# Fitting an antibody to D-aminoacyl-tRNA deacylase

How can an antibody grip a surface where nonpolar side chains and exposed backbone lie among charges of both signs? This site on bacterial D-aminoacyl-tRNA deacylase poses that problem for an antibody Fv. All structures here are computed models, and all binding outcomes are predictions drawn from them, not measurements.

Target: MIALIQRAAGARVEVAGRVVGEIAQGLLVLVCAEPADTPAQAAKLVDKLLKLRIFSDEAGRMNRSVQDVGGGLLIVSQFTLAADTASGNRPSFTGAAPAELGRALYEELLRLARERHPVVAAGEFGAHMQVHLVNDGPVTIPMRVA

Starting design: VH: QVQLKESGPGLVAPSQSLSITCTVSGFSLTDYIVNWVRQPPGKGLEWLGMIRQRGGTSYNSALKSRLSISKDNSKSQVFLKMNSLHTDDTARYYCARTRFMAMDYWGQGTTLTVSS VL: DIQMTQSPASLSASVGETVTITCRASGNILKNLAWYQQKQGKSPQLLVYYANYLADGVPSRFSGSGSGTQYSLKINSLQPEDFGSYYCQHSSFSSSTFGGGTKLEIK

The predicted pose of the binder on its target:
């Protein structure tokens, strides 16, 4: 499962002019399921997201998690994270799970996150989304769990 | 132990300016949003504005032209300034910390009376 | 831009009764709603955040619910310490709005 995590001062997702998910401080999490993924990868990703220490402490060091600062998670499906750009100028996306598996694991990821964290917002799987973000830093962390 | 404490002038004349200080302890202003909220006597709560971790601000649109919020992270202090006071600005003024998009800790409040 | 309509404005009840206070938003607030208790002469205290999560130390007789535009606070088996004022609150990245409040008085 591939993720791109961005530290947010605020983020929201709009679909056809409607806000479908919004957070203030927290993490924008772009995510893509891979073909071999199971719910175990979703559970591992949730644990890593909640423990990731990328918020500043009083000394300015990244020693605080999203749980420590009481931030939100905005989790957005993004199959293009599986882009293969190693050859040619047109990316390949064959590393992404098929849409049915991708949707099932995305929904499972949301369910698992909501069991452990109160503020969990979502995009809309498969929709054309406008993602609004204030990246605070910037801080952007690629992550993959297998 | 998270604490917030407001201090202000108590009594101010109309058309003058208000300055209130919120002193915080038990957390860093670089980690949390701090809000200002007021409550006129016998009335409800009214949000005034907030200052975010990096110093960005947002204000109640009805009061925006008269409000300024700033902070000094090294002194653990947040400042509210309000210009052109009216008697309707008589209220108890609170500062409050945001966690999970809610105000989890509040100061005790300080009363402002605007009177001639 | 979101407006919050809280009802009722006042409520009388006896110890041991169950009461419900409601909050209606002018648009979908996606569960970004909190509930506060304020006793006379005291600061507000957080009861519920993100529609249905109890703040630390809040008794389980309090519960929050709702989605979209309509939200409720339920207090089961009222205790003497539960009488006071209650406020809902919506927050976004750039704004916050309180409901008008509900005074809960002993009958």
């Amino acid at each position: 499962m591939i993720a791109l995590i961005q530290r947010a001062a605020g983020a929201r997702v709009e679909v056809a002019g409607r806000v479908v998910g919004e957070i203030a401080q927290g993490l924008l999490v772009l995510v893509c399921a891979e073909p071999a993924d199971t719910p175990a990868q979703a559970a591992k990703l949730v644990d890593k997201l909640l423990k990731l220490r990328i918020f500043s402490d009083e000394a300015g060091r990244m020693n605080r998690s999203v749980q420590d600062v009481g931030g939100g998670l905005l989790i957005v499906s993004q199959f293009t994270l599986a882009a293969d750009t190693a050859s040619g100028n047109r990316p390949s996306f064959t590393g992404a799970a098929p849409a049915e598996l991708g949707r099932a694991l995305y929904e499972e990821l949301l369910r698992l996150a909501r069991e452990r964290h109160p503020v969990v917002a979502a995009g809309e799987f498969g929709a054309h989304m406008q993602v609004h973000l204030v990246n605070d830093g910037p801080v952007t962390i690629p992550m993959r769990v297998a | 132990q998270v604490q917030l404490k407001e201090s202000g002038p108590g009594l101010v004349a109309p058309s003058q300016s208000l300055s209130i200080t919120c002193t915080v302890s038990g957390f860093s202003l670089t980690d949390y949003i701090v809000n200002w909220v007021r409550q006129p006597p016998g009335k409800g709560l009214e949000w005034l504005g907030m200052i975010r971790q990096r110093g960005g601000t947002s204000y109640n649109s009805a009061l925006k032209s008269r409000l300024s919020i700033s902070k000094d992270n090294s002194k653990s202090q947040v400042f509210l300034k309000m210009n052109s006071l009216h008697t309707d600005d008589t209220a108890r003024y609170y500062c409050a910390r945001t966690r999970f998009m809610a105000m989890d800790y509040w100061g005790q409040g300080t009363t402002l009376t605007v009177s001639s | 831009d979101i407006q919050m309509t809280q009802s009722p404005a006042s409520l009388s009840a006896s110890v041991g009764e169950t009461v419900t206070i409601t909050c209606r938003a002018s648009g979908n607030i996606l569960k970004n709603l909190a509930w506060y208790q304020q006793k006379q002469g005291k600061s507000p205290q957080l009861l519920v955040y993100y529609a249905n999560y109890l703040a630390d130390g809040v008794p389980s007789r309090f519960s929050g619910s709702g989605s979209g535009t309509q939200y409720s606070l339920k207090i089961n088996s009222l205790q003497p310490e539960d009488f006071g004022s209650y406020y809902c609150q919506h927050s976004s990245f750039s704004s916050s709005t309180f409901g008008g409040g509900t005074k809960l008085e002993i009958k």

Numbering is sequential along each chain. Each variant is built from and compared with the baseline, the best design so far.

## Heavy-chain Phe27Thr + Arg99Leu

Problem: In CDR-H1, Phe27 grazes target Glu58. In CDR-H3, Arg99 hydrogen-bonds to the target's Gln67 backbone and rests against its Gly70. Should we worry about binding with threonine and leucine in their places?

Solution: Yes, binding is predicted to worsen greatly, and no reliable complex emerges. Losing arginine's hydrogen bond may contribute, but the changes cannot be separated.

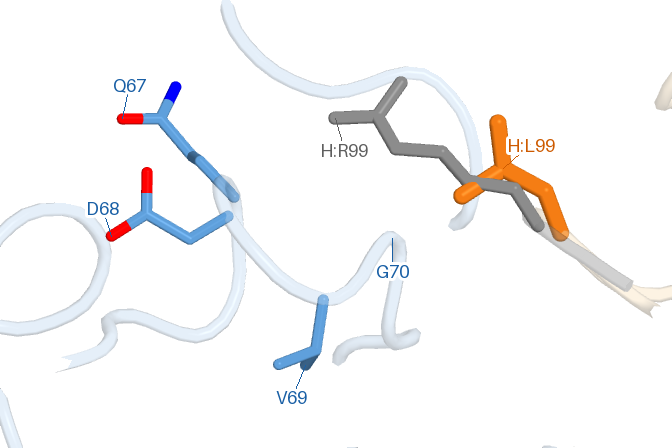
Heavy-chain Arg99Leu beside target Gln67 to Gly70, with the old side chain gray, the new one orange and target residues blue. Each close-up shows one of several predicted models, with close polar atoms joined by dashes; a bond that most other predictions lack is treated as absent in the text.

## Heavy-chain Phe100Asp

Problem: Phe100 in CDR-H3 nestles against target Gly70, His117, Pro118 and Val119, sharing a backbone hydrogen bond with the glycine. Claim: aspartate makes a better binder. Agree or disagree?

Solution: Disagree; predicted binding is far worse, with no dependable pose. Burying a charge in this largely nonpolar patch is probably costly.

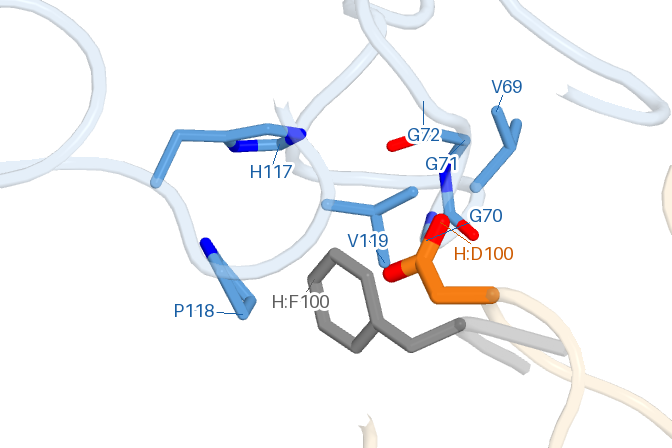
Heavy-chain Phe100Asp, overlaid on the baseline pose, near target Gly70 and His117 to Val119.

## Heavy-chain Gln53Thr + light-chain Tyr53His

Problem: Gln53 in CDR-H2 touches and hydrogen-bonds to target Gln25, while Tyr53 in CDR-L2 lies against target Pro118. Do threonine and histidine make a weaker or stronger partner?

Solution: Stronger, the prediction suggests, and both changes enter the baseline. Threonine only brushes target Gln25, and histidine keeps the proline contact. These contacts do not explain the gain, and neither change can be credited alone.

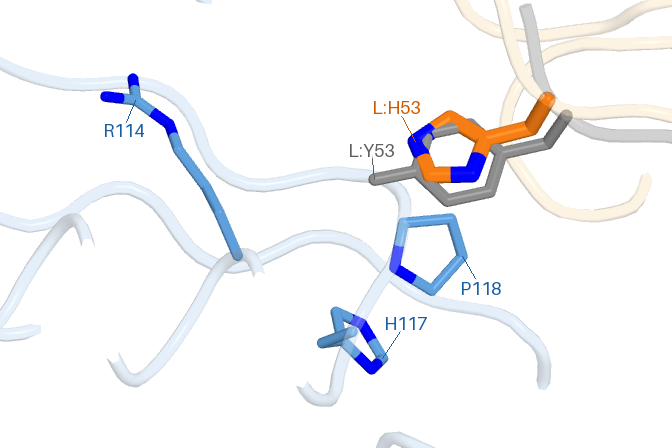
Light-chain Tyr53His near target Arg114, His117 and Pro118.

## Light-chain Leu30Trp

Problem: Leu30 in CDR-L1 lies along a target strand at Val19, Val20 and Gly21. Does the tryptophan variant lose affinity?

Solution: Yes, predicted affinity falls sharply, and the antibody finds no convincing placement. Tryptophan may be too bulky to fit against this strand.

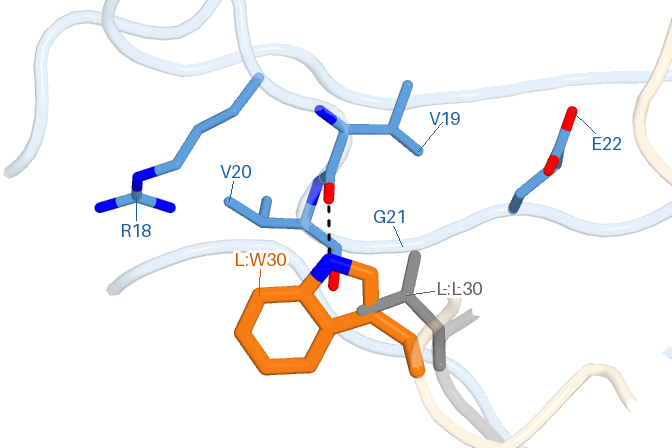
Light-chain Leu30Trp beside target Arg18 to Glu22.

## Heavy-chain Tyr32Glu

Problem: Tyr32 in CDR-H1 hydrogen-bonds to the target's Asp68 backbone and leans on its Val69. Is glutamate here cause for concern?

Solution: Yes, binding is predicted to worsen. Glutamate only skims target Arg64 and Val69, although heavy-chain Arg99 gains a hydrogen bond to that valine's backbone. Losing tyrosine's ring and hydroxyl donor probably outweighs this.

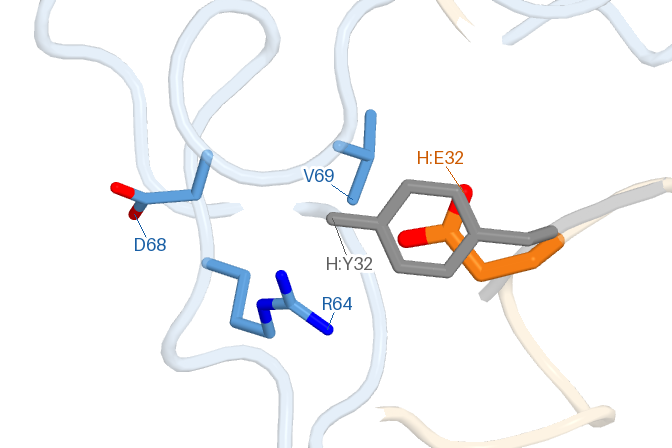
Heavy-chain Tyr32Glu near target Arg64, Asp68 and Val69.

## Heavy-chain Phe100Val + light-chain Leu30Lys

Problem: Heavy-chain Phe100 covers target Gly70 and His117 to Val119, and light-chain Leu30 covers target Val19 to Gly21. Claim: valine and lysine improve on the baseline. Agree or disagree?

Solution: Disagree; modelled binding is much worse, and the pose is uncertain. Valine may underfill one patch while lysine brings charge to the other, and either could be responsible.

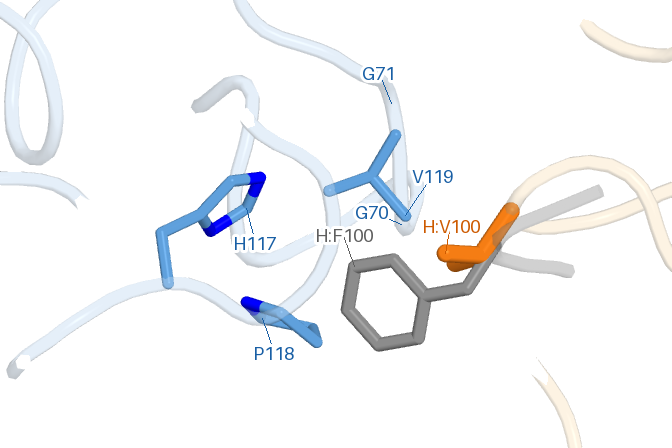
Heavy-chain Phe100Val near target Gly70, Gly71 and His117 to Val119.

## Heavy-chain Ile33Leu + light-chain Tyr49Ser

Problem: Ile33 in CDR-H1 grazes target Ala24, and light-chain framework Tyr49 presses on target Pro118. Is the variant with leucine and serine a weaker or stronger partner?

Solution: Far weaker, by prediction. Neither new residue holds a steady target contact. Heavy-chain Met101 also leaves target Ile23, and heavy-chain Asp31 now sits near the like charge of target Glu58. Lost aromatic packing is a plausible cause, though leucine may also disturb its loop.

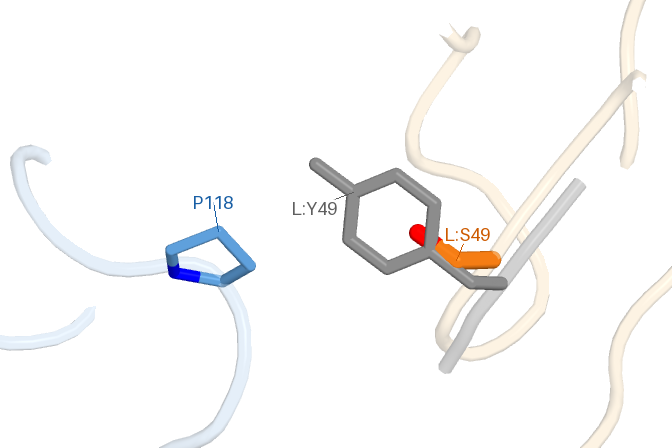
Light-chain Tyr49Ser beside target Pro118.

## Heavy-chain Asp31Phe + light-chain Leu30Phe

Problem: Asp31 in CDR-H1 forms a salt bridge with target Arg64 and touches target Val69. Light-chain Leu30 meets target Val19 to Gly21. Does phenylalanine at both positions cost affinity?

Solution: Yes, a large loss is predicted. Heavy-chain Phe31 contacts target Ser56, Asp57, Glu58 and Arg64. In the light chain, Phe30 keeps the valines but loses target Gly21, while Phe93 reaches target Val134. One new ring may be poorly suited to its polar surroundings, and the other may fit the strand badly.

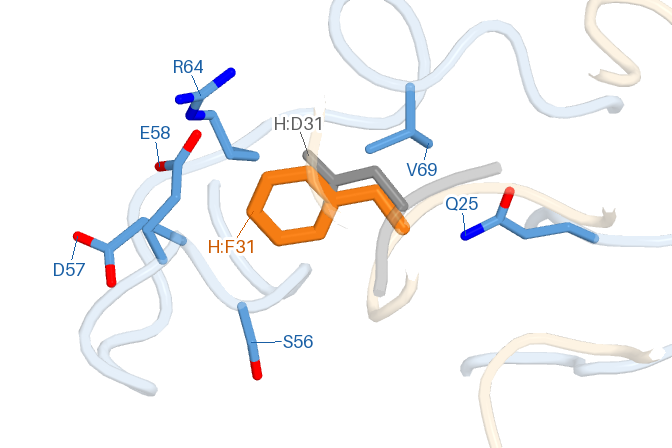
Heavy-chain Asp31Phe near target Ser56 to Glu58, Arg64 and Val69.

## Light-chain His53Asp

Problem: His53 in CDR-L2 rests on target Pro118. Should we worry about binding with aspartate there?

Solution: Yes, binding is expected to worsen severely, with no trustworthy pose. A small carboxylate probably cannot replace a ring against proline's nonpolar face.

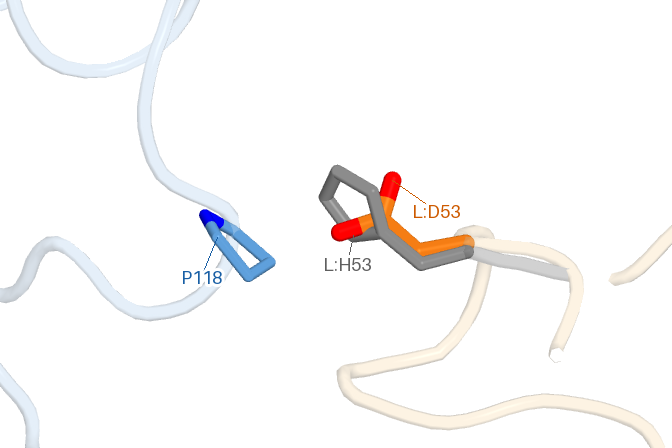
Light-chain His53Asp, overlaid on the baseline pose, beside target Pro118.

## Heavy-chain Arg99Asn

Problem: Arg99 in CDR-H3 hydrogen-bonds to the target's Gln67 backbone and contacts its Gly70. Claim: the asparagine variant binds better. Agree or disagree?

Solution: Disagree; computed binding is far worse. Asparagine makes only glancing contact with target Val69 and Gly70. It can donate hydrogen bonds but seems too short to reach arginine's partner.

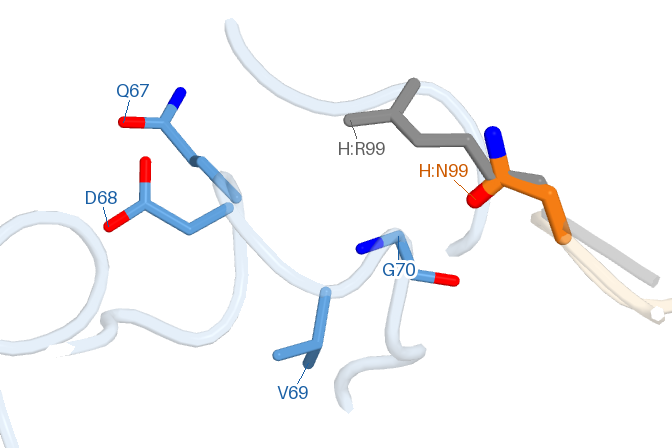
Heavy-chain Arg99Asn beside target Gln67 to Gly70.

## Light-chain Asn32Gln + His53Phe

Problem: Asn32 in CDR-L1 brushes target Glu22, and His53 in CDR-L2 contacts target Pro118. Do glutamine and phenylalanine make a weaker or stronger partner?

Solution: Apparently neither; predicted binding is about equal, so the baseline stays. Glutamine hydrogen-bonds to target Glu22, and phenylalanine keeps the proline contact. However, heavy-chain Met101 loses target Ile23, and light-chain Tyr50 loses its hydrogen bond to the target's Val120 backbone. Gains and losses may cancel.

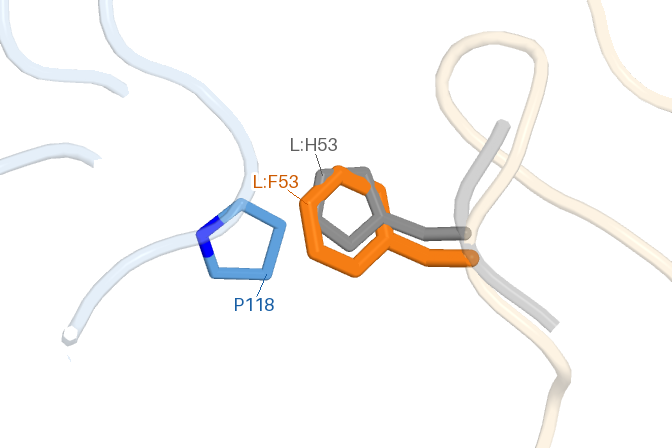
Light-chain His53Phe beside target Pro118.

## Light-chain Tyr50Arg

Problem: Tyr50 in CDR-L2 lies against target Pro118 and Val119 and hydrogen-bonds to the target's Val120 backbone. Does the arginine variant lose affinity?

Solution: Yes, predicted affinity drops steeply, leaving no well-defined complex. A flexible, charged side chain is probably a poor substitute for a ring on this nonpolar surface.

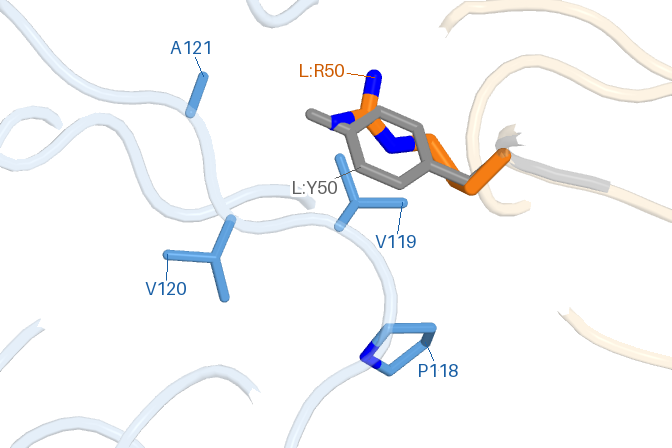
Light-chain Tyr50Arg, overlaid on the baseline pose, near target Pro118 to Ala121.

## Heavy-chain Asp31Ser + light-chain Ile29Leu

Problem: Heavy-chain Asp31 pairs its charge with target Arg64 and touches target Val69. Ile29 in CDR-L1 has no consistent target contact. Are serine and leucine cause for concern?

Solution: No, they are predicted to enhance binding, and both join the baseline. Serine trades the salt bridge for a hydrogen bond to the target's Ser56 backbone, while leucine also lacks a stable contact. A small neutral residue may suit the acidic neighborhood of target Glu58, but leucine could be helping indirectly.

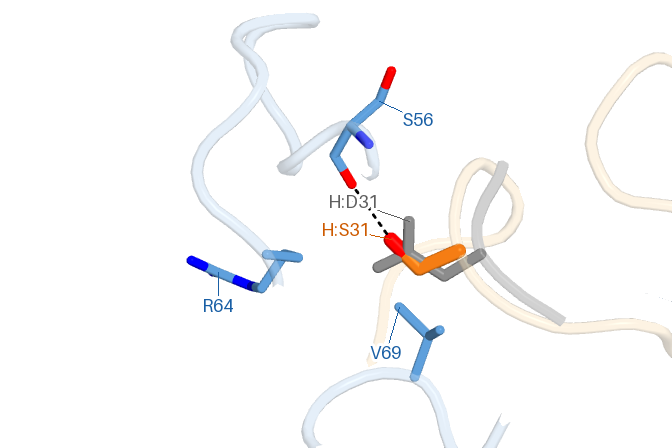
Heavy-chain Asp31Ser near target Ser56, Arg64 and Val69.

## Heavy-chain Arg54Asn

Problem: Arg54 in CDR-H2 forms a salt bridge with target Asp136 and lies close to target Arg7. Claim: asparagine makes a better binder. Agree or disagree?

Solution: Agree, it is predicted to bind better and becomes the baseline. Asparagine settles against target Ala9. In the heavy chain, Thr53 now contacts target Gln25 and hydrogen-bonds to target Asp136, and Met101 reaches target Ala24. Heavy-chain Ser28 loses target Glu58, and light-chain Phe93 loses target Ala9. Relief of repulsion between the arginines, together with the new contacts, probably outweighs the lost salt bridge.

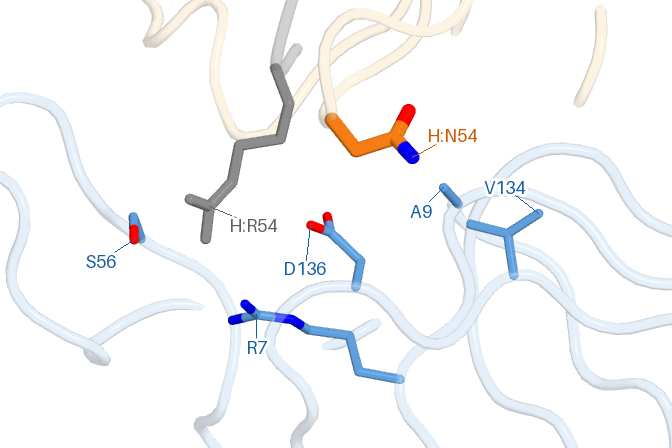
Heavy-chain Arg54Asn near target Arg7, Ala9 and Asp136.

## Heavy-chain Asn54Asp + light-chain Phe93Glu

Problem: Heavy-chain Asn54 touches target Ala9. Phe93 in CDR-L3 covers target Gly10, Ala11 and Glu22, and its backbone hydrogen-bonds to that glutamate. Do two acidic replacements make a weaker or stronger partner?

Solution: Much weaker, the prediction indicates, with no credible pose. Repulsion from target Asp136 and Glu22 is plausible, as is lost ring packing, but neither change is tested alone.

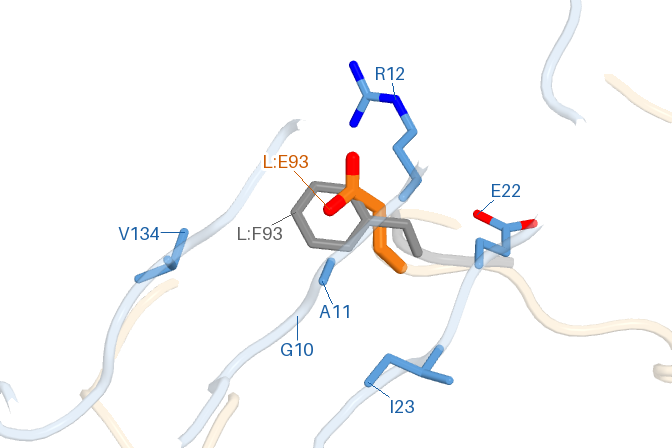
Light-chain Phe93Glu, overlaid on the baseline pose, near target Gly10, Ala11, Arg12 and Glu22.

## The resulting design

The best design overall carries heavy-chain Asp31Ser + Gln53Thr + Arg54Asn and light-chain Ile29Leu + Tyr53His. It is predicted to bind far better than the starting design, through a confidently modelled interface.

Final design: VH: QVQLKESGPGLVAPSQSLSITCTVSGFSLTSYIVNWVRQPPGKGLEWLGMIRTNGGTSYNSALKSRLSISKDNSKSQVFLKMNSLHTDDTARYYCARTRFMAMDYWGQGTTLTVSS VL: DIQMTQSPASLSASVGETVTITCRASGNLLKNLAWYQQKQGKSPQLLVYYANHLADGVPSRFSGSGSGTQYSLKINSLQPEDFGSYYCQHSSFSSSTFGGGTKLEIK

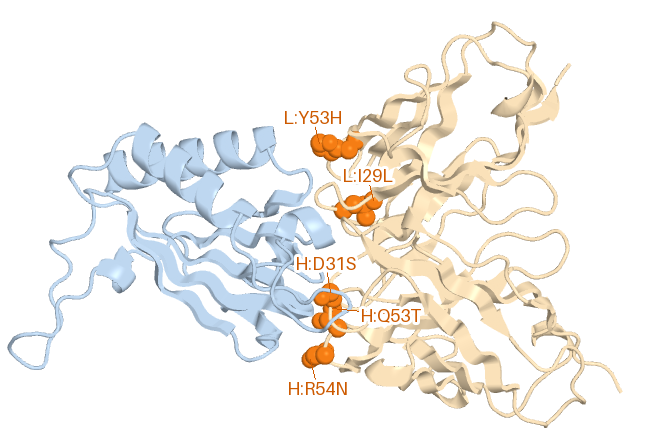
The whole final complex, with the target pale blue, the binder pale orange and side chains that differ from the start as orange spheres.

## What this target wants

The predictions favor rings around target Pro118: heavy-chain Phe100, light-chain Tyr50, probably light-chain Tyr49, and a ring such as histidine at light-chain position 53. Along the target's strands, they favor a medium nonpolar side chain at light-chain position 30 and, less certainly, light-chain Phe93.

The target backbone at Gln67 and Asp68 appears to need hydrogen-bond donors with reach, supplied by heavy-chain Arg99 and Tyr32. Near the target's mixed charges, small neutral polar residues are favored at heavy-chain positions 31, 53 and 54, although only Arg54Asn is tested alone.

The predictions argue against replacing contact rings with charged side chains, shortening heavy-chain Arg99 or enlarging light-chain Leu30. They also suggest that a salt bridge need not be kept when a like charge sits nearby.